Scientist: The target is the Nmd3 N-terminal domain-containing protein from a Candidatus Woesearchaeota archaeon.

Target sequence: MPSSSRSSKPLSKALTYRYKPPGDKHENYFEAKLQLRPYDESMIRFAIDQIDNNNKVRIAKVVELKTGVDFYLSSRKFAAMMGKKLKKKFPGGKVLVTKTLFGQNKQTSKIIYRVTVLFRLN

Starting minibinder: SEEEEIERIIERIRREYPGASPLFQVFLDRVLQRIAERNNLEALRALYRRLRAAKNDQELVNVALEARREMRAADQQ

Predicted structure:
Amino acid sequence: MPSSSRSSKPLSKALTYRYKPPGDKHENYFEAKLQLRPYDESMIRFAIDQIDNNNKVRIAKVVELKTGVDFYLSSRKFAAMMGKKLKKKFPGGKVLVTKTLFGQNKQTSKIIYRVTVLFRLN
Amino acid sequence: SEEEEIERIIERIRREYPGASPLFQVFLDRVLQRIAERNNLEALRALYRRLRAAKNDQELVNVALEARREMRAADQQ
């Protein structure tokens, strides 16, 4: 059975096709995961406000769970800062920061880390 | 007018996606506000087509996130 009716993207002439991300930092690039628990609208709105107010931080993807939300962010520094801001805004919460060895660039020998910042309210 | 058409499509989007998650609604509301501020009917029609093609809540979030990226990219010009 054919199911070919999904693609209907028009030819683009909008301003958006003029913008290209930097070549070594693609839109899917991330250095950190910010995990919010539980799923709470106030925490989600606060986190998105802070991300939107920082023009250098990009969201690579967001995973929505029944138990919370995971933001994949382009900046480890920003994610760490968010842990502190969340604890200040929601004082009953707890922050856990872990580092994960992601790999090593074979050409530069640079160790590649990703950081997970968990904020748990309750 | 284009402004009236934009408001009509925005109202249709809000009516057709009222039960979507709070995460989606936050991203969507901000994208719609930016589209309306820029009077960008083409972006709105493209957004609506992508929303209609989404098959689940995560795809809806992804559509809103992609639209957010496009709006922020355009603002940097």
């Amino acid at each position: 059975m054919p199911s070919s009716s999904r693609s209907s993207k028009p030819l683009s002439k909008a301003l958006t096709y003029r913008y290209k991300p930097p070549g070594d930092k693609h839109e899917n690039y991330f250095e950190a995961k910010l995990q919010l628990r539980p799923y709470d609208e106030s925490m989600i709105r606060f986190a998105i406000d802070q991300i939107d107010n920082n023009n250098k931080v990009r969201i690579a993807k967001v995973v929505e769970l029944k138990t919370g939300v995971d933001f994949y962010l382009s900046s480890r520094k920003f994610a760490a800062m968010m842990g502190k801001k969340l604890k200040k805004k929601f004082p009953g919460g707890k922050v856990l920061v872990t580092k994960t060895l992601f790999g090593q660039n074979k050409q530069t020998s640079k160790i590649i880390y990703r950081v997970t910042v968990l904020f748990r309210l309750n | 007018s284009e402004e009236e058409e934009i408001e009509r499509i925005i109202e249709r989007i809000r009516r057709e996606y009222p039960g979507a998650s709070p995460l989606f609604q936050v991203f969507l509301d901000r994208v719609l506000q930016r589209i309306a501020e820029r009077n960008n009917l083409e972006a709105l029609r493209a957004l609506y087509r992508r929303l209609r093609a989404a098959k689940n809540d995560q795809e809806l979030v992804n559509v809103a996130l992609e639209a957010r990226r496009e709006m922020r990219a355009a603002d940097q010009q």

Colleague: All structures and binding effects here are computed, not measured.

Scientist: Do the binder swaps R30Q, E42R, R49K and K55R together reduce affinity?

Colleague: Yes, predicted affinity falls sharply, and the candidate cannot be placed reliably. Only Arg30 had steady contacts, including salt bridges to the target's Asp49 and Asp52. Neutral glutamine cannot form those, which may contribute.

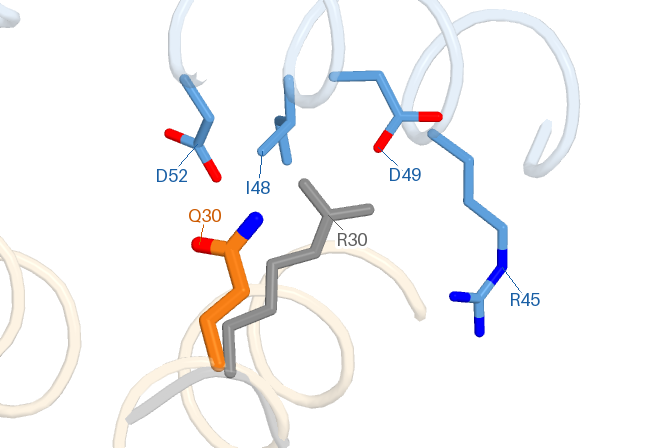
R30Q near the target's Arg45, Ile48, Asp49 and Asp52, with old side chains gray, new ones orange and target residues blue. In every panel, a dashed line is a polar contact in that particular model; some don't hold up in repeat predictions, and the text doesn't count them.

Scientist: Imagine the starting design with R38E, R49E, L65I and R68N. How does it compare?

Colleague: Its predicted affinity is far lower, with no dependable binding geometry. Leu65 rested against the target's Ile59 and Lys61, and Arg68 paired with its Asp52. Disturbing those could matter, as could the charge reversals.

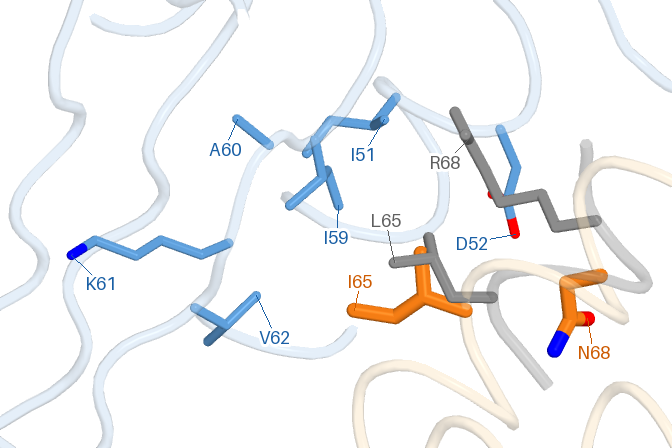
L65I and R68N beside the target's Asp52, Ile59 and Lys61.

Scientist: With R30K alone, is the binder stronger or weaker?

Colleague: Neither; it is predicted to be comparable. Lysine keeps the salt bridges to the target's Asp49 and Asp52, touches Ile48 and avoids arginine's close approach to the positive Arg45. That brings no clear gain, so the starting design stays.

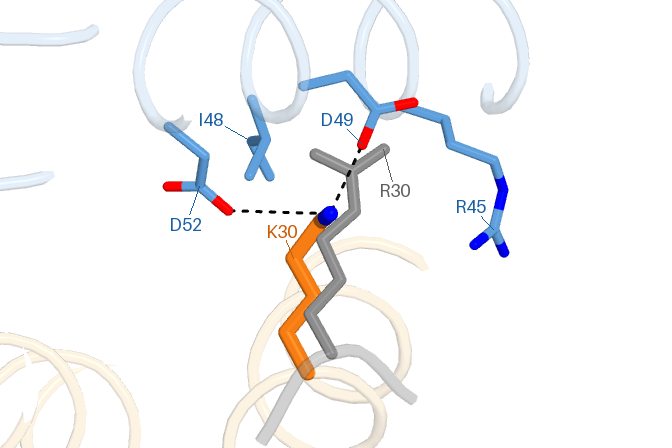
R30K among the target's Arg45, Ile48, Asp49 and Asp52.

Scientist: Do V26T, F27L and E70A make a better or worse binder?

Colleague: A better one in the predictions, and it becomes the best design so far. Thr26 lies against the target's Arg45 and Ile48, as valine did. Leu27 keeps phenylalanine's contact with Ile48 but gives up Ile59 and Val62, while position 70 has no steady contact either way. The binder shifts, bringing its Leu23 onto the target's Ile44 and its Leu65 onto Val62. Perhaps the smaller leucine lets it settle better, but no swap is isolated.

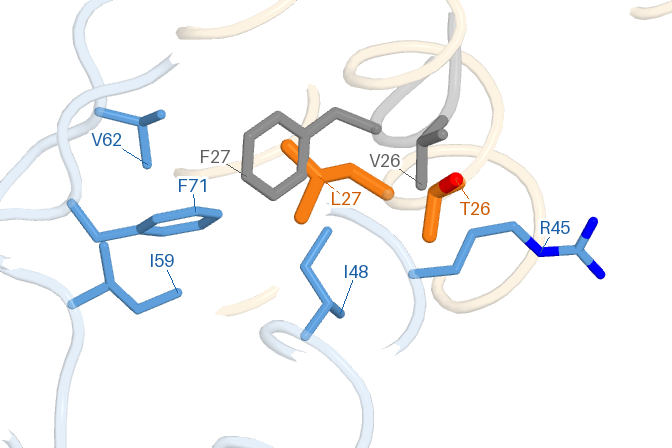
F27L and V26T facing the target's Arg45, Ile48, Ile59 and Val62.

Scientist: Is R50E a gain-of-affinity swap on that design?

Colleague: No, it reduces predicted affinity. In the binder's third helix, Arg50 only grazed the target's Leu11, and after a shift glutamate only grazes Tyr17. Such faint contacts don't explain the loss.

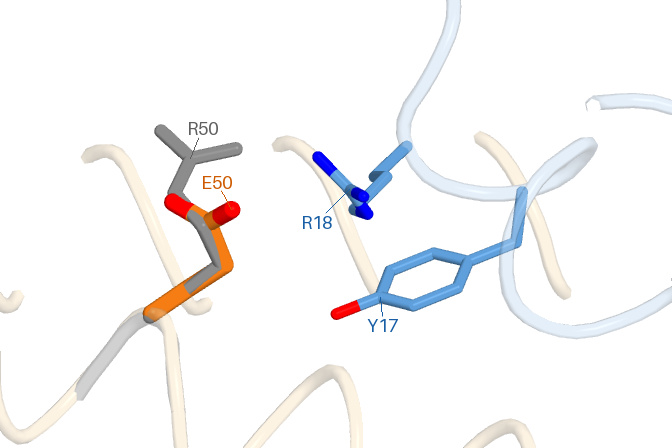
R50E near the target's Tyr17 and Arg18.

Scientist: What do A53R, R69S and R72K do to the strength of the complex?

Colleague: They weaken it greatly in the model. Arg69 touched the target's Glu27 and hydrogen-bonded to the backbone of Ile59 and Ala60; serine holds nothing steadily. Lys72 finds backbone partners at the target's Ile51, Asn54 and Val57 but lacks arginine's salt bridge to Asp52. Position 53 has no lasting contact, so the losses along the fourth helix are the likelier cause.

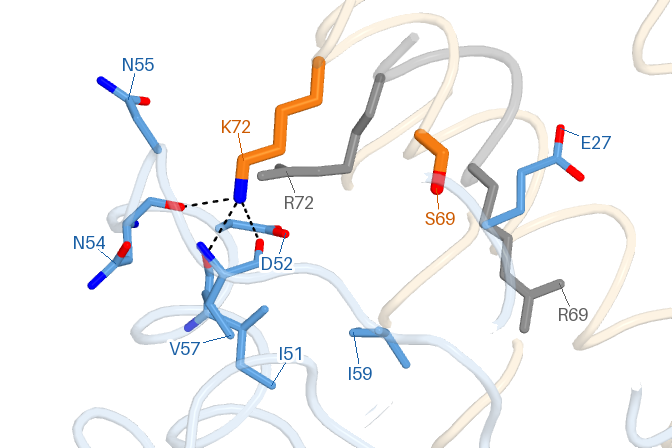
R72K and R69S near the target's Glu27, Asp52, Asn54 and Ile59.

Scientist: Do L23M, L27A, V61F and R72E reduce affinity?

Colleague: Yes, predicted affinity drops steeply, leaving the placement uncertain. Leu23 nestled among the target's Ile44, Val62, Glu64 and Val69, Leu27 covered Ile48, and Val61 only brushed the surface. Reshaping that packing may hurt, and Glu72 would put a negative charge by the target's Asp52.

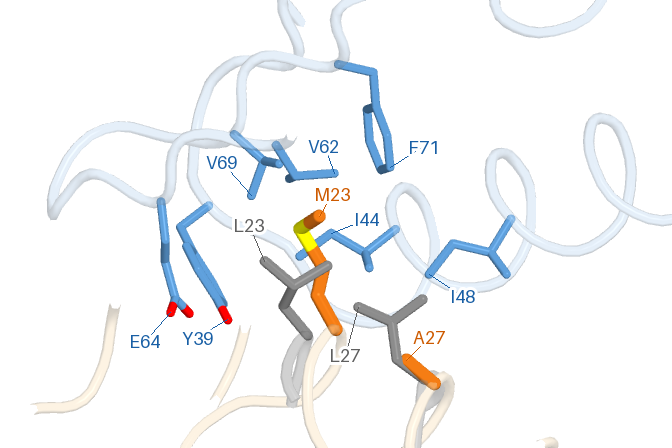
L23M and L27A by the target's Ile44, Ile48, Val62 and Val69.

Scientist: Suppose the best design so far differs only by R69S. How does affinity compare?

Colleague: It is predicted to be lower. Serine loses arginine's backbone hydrogen bonds, and as the binder moves, its Gln58 releases the backbone of the target's Glu64 and its Arg72 loses the Asp52 salt bridge. A new bond from Glu42 to the target's Ser12 apparently doesn't compensate.

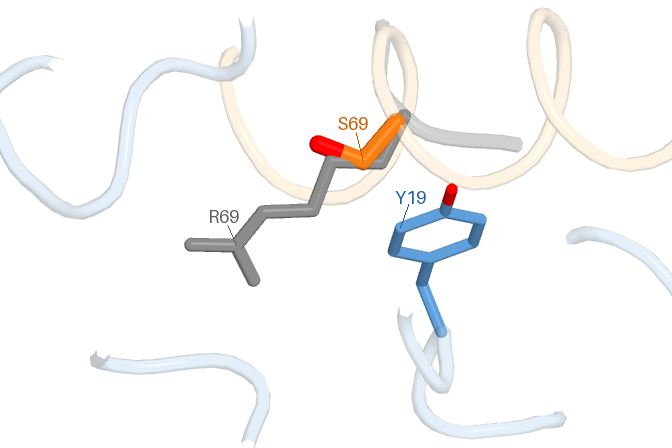
R69S with the target's Tyr19.

Scientist: Would you call the candidate with P22F, L23Q, R30Y and R68K stronger or weaker?

Colleague: Much weaker by prediction, with no trustworthy arrangement. Pro22 sat against the target's Tyr39 and Glu41, and Arg68 against Asp52 and Ile59. Both change, while Gln23 brings a polar group to a greasy patch and Tyr30 cannot form the salt bridge to the target's Asp49. Any of these could contribute.

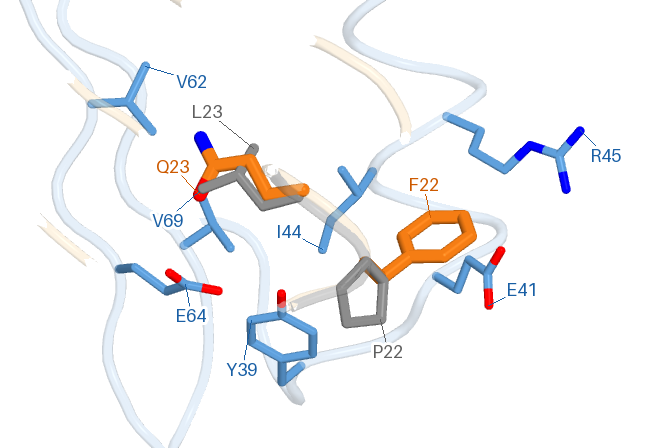
L23Q and P22F near the target's Tyr39, Glu41, Ile44 and Val62.

Scientist: Is the binder better or worse with V61A, E66I, A67K and R72I?

Colleague: Far worse in the predictions, which give it no clear position. Val61, Glu66 and Ala67 made little or no contact. Isoleucine cannot reproduce Arg72's side-chain bonds to the target's Asp52 and Asn54, making that swap a plausible but unproven cause.

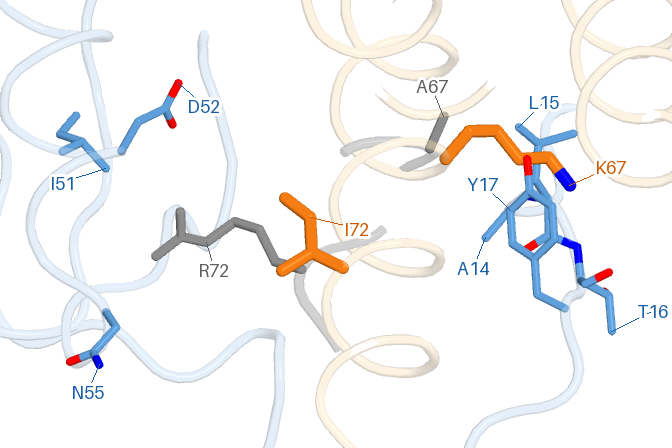
R72I and A67K near the target's Leu15, Asp52 and Asn55.

Scientist: Does L47F gain any affinity?

Colleague: No, predicted affinity is about unchanged, so it isn't kept. Neither side chain steadily touches the target. The binder shifts, its Arg69 losing the bond to the target's Ala60 and its Arg72 the salt bridge to Asp52, without evident cost.

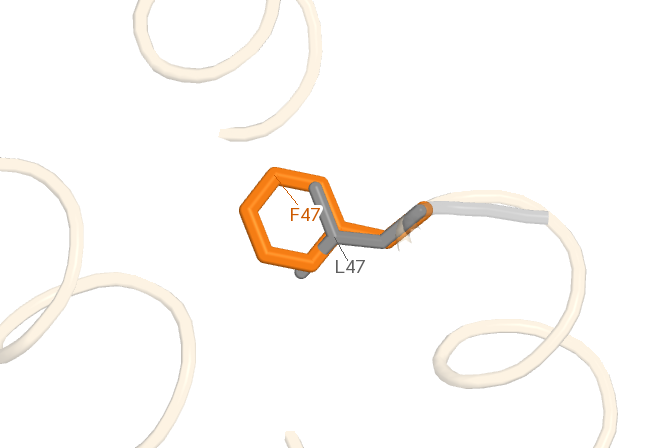
L47F, with no target residue close enough to draw.

Scientist: What do S21A, L27N, A53I and L65A do to the complex?

Colleague: They are predicted to weaken it severely, and its geometry becomes doubtful. Alanine lacks the hydroxyl for Ser21's bond to the target's Glu64. Polar Asn27 and small Ala65 probably also cover the target's Ile48, Ile59 and Val62 less well than the leucines did.

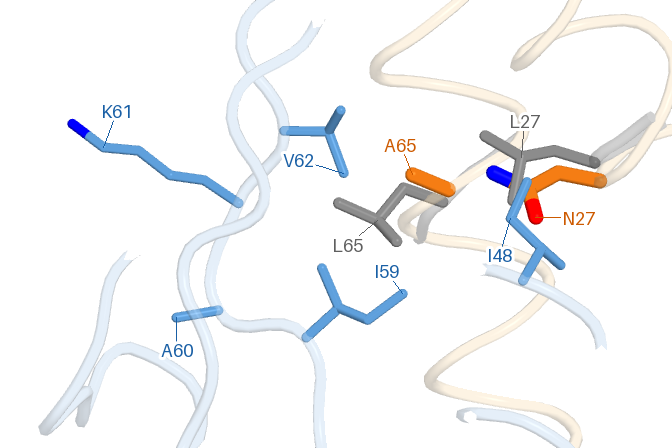
L65A and L27N opposite the target's Ile48, Ile59, Lys61 and Val62.

Scientist: Do L27N, E59I and L65Y lower affinity?

Colleague: Yes, predicted affinity is far lower, again without a reliable placement. The binder's Glu59 had no steady partner, but both leucines did. Asparagine may suit the target's nonpolar Ile48 poorly, and tyrosine may crowd its Ile59 and Val62.

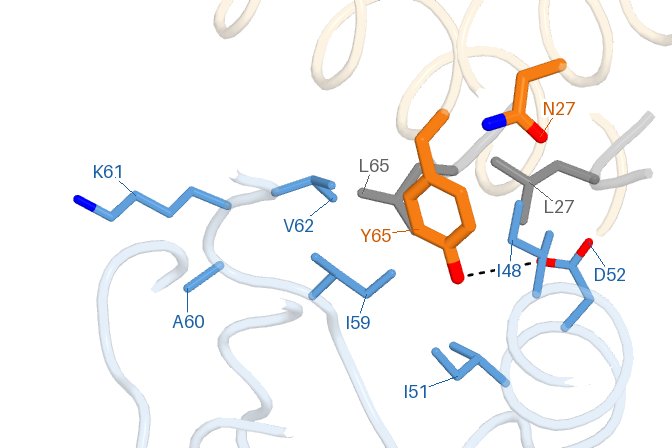
L65Y and L27N beside the target's Ile48, Ile59 and Val62.

Scientist: Picture the best design so far with P18A, R34Y, R68F and R69S. How does it compare?

Colleague: Its predicted affinity is higher, and all these swaps carry forward. Phe68 trades arginine's salt bridge for packing against the target's Ile48 and Asp52. Tyr34 hydrogen-bonds to that aspartate, where Arg34 had no steady contact. Ala18, like proline, stays clear of the target, and Ser69 merely skims its Ile59. The binder shifts, and Arg72 gains backbone bonds to the target's Ile51 and Val57. R69S was unfavorable alone, so the other swaps seem to offset or alter its effect.

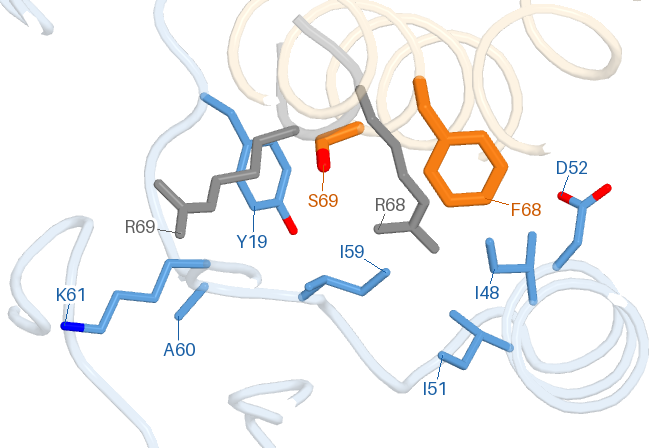
R68F and R69S near the target's Ile48, Ile51, Asp52 and Ile59.

Scientist: Does F68A make that design stronger or weaker?

Colleague: Weaker, the model predicts, so Phe68 stays. Alanine loses the ring's contacts with the target's Ile48 and Asp52, and the binder's Arg72 no longer leans on Ile51. This suggests that bulk at position 68 supports the interface.

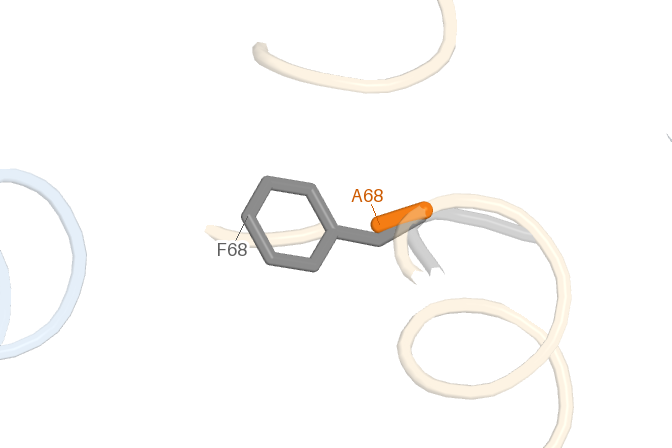
F68A, with no target residue near enough to show.

Scientist: And does R30K make the best design so far better or worse?

Colleague: Better by prediction, and it is kept. Here Arg30 paired only with the target's Asp49, whereas lysine also reaches Asp52 and lies along Ile48. The binder's Arg50 gains a bond to the backbone of the target's Leu15, and its Met71 meets Leu11. The same swap made no clear difference earlier, so its value appears to depend on its surroundings.

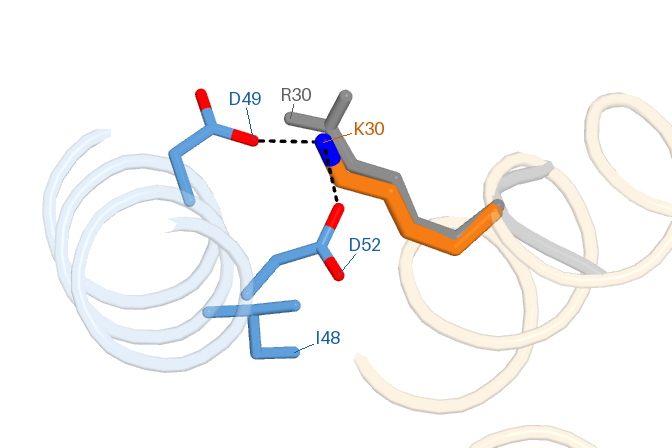
R30K with the target's Ile48, Asp49 and Asp52.

Scientist: Which design is best overall?

Colleague: That one, carrying P18A, V26T, F27L, R30K, R34Y, R68F, R69S and E70A. It is predicted to bind far better than the start, with a confidently modelled interface.

Final sequence: SEEEEIERIIERIRREYAGASPLFQTLLDKVLQYIAERNNLEALRALYRRLRAAKNDQELVNVALEAFSAMRAADQQ

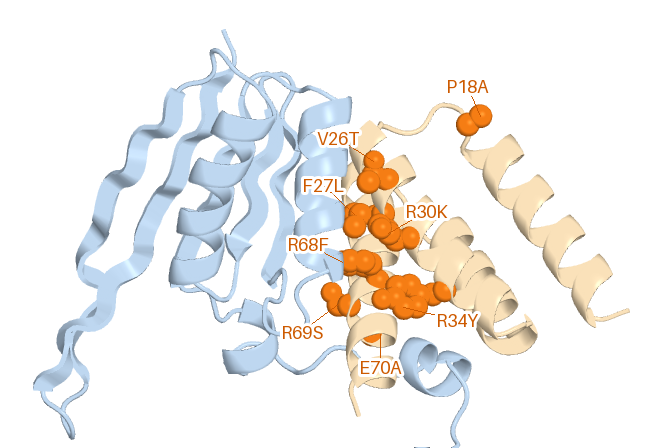
The final complex, with the target pale blue, the binder pale orange and side chains that differ from the start as orange spheres.

Scientist: What does this target want from a binder?

Colleague: The predictions favor nonpolar cover for the target's Ile48, Ile59, Val62 and Val69, supplied by leucines at binder positions 23, 27 and 65 and a large ring at 68. They favor polar partners around the target's Asp49 and Asp52: lysine at 30, tyrosine at 34 and arginine at 72, which also bonds to the nearby backbone. At the edge, the binder's Ser21 bonds to the target's Glu64, Pro22 meets Tyr39, and Thr26 meets Arg45.

They disfavor alanine at 68, glutamate at 50, and removing Arg69 without accompanying changes. Making those leucines polar or much smaller, or dropping the positive charge at 30 or 72, also looks risky, though that evidence comes only from combined swaps.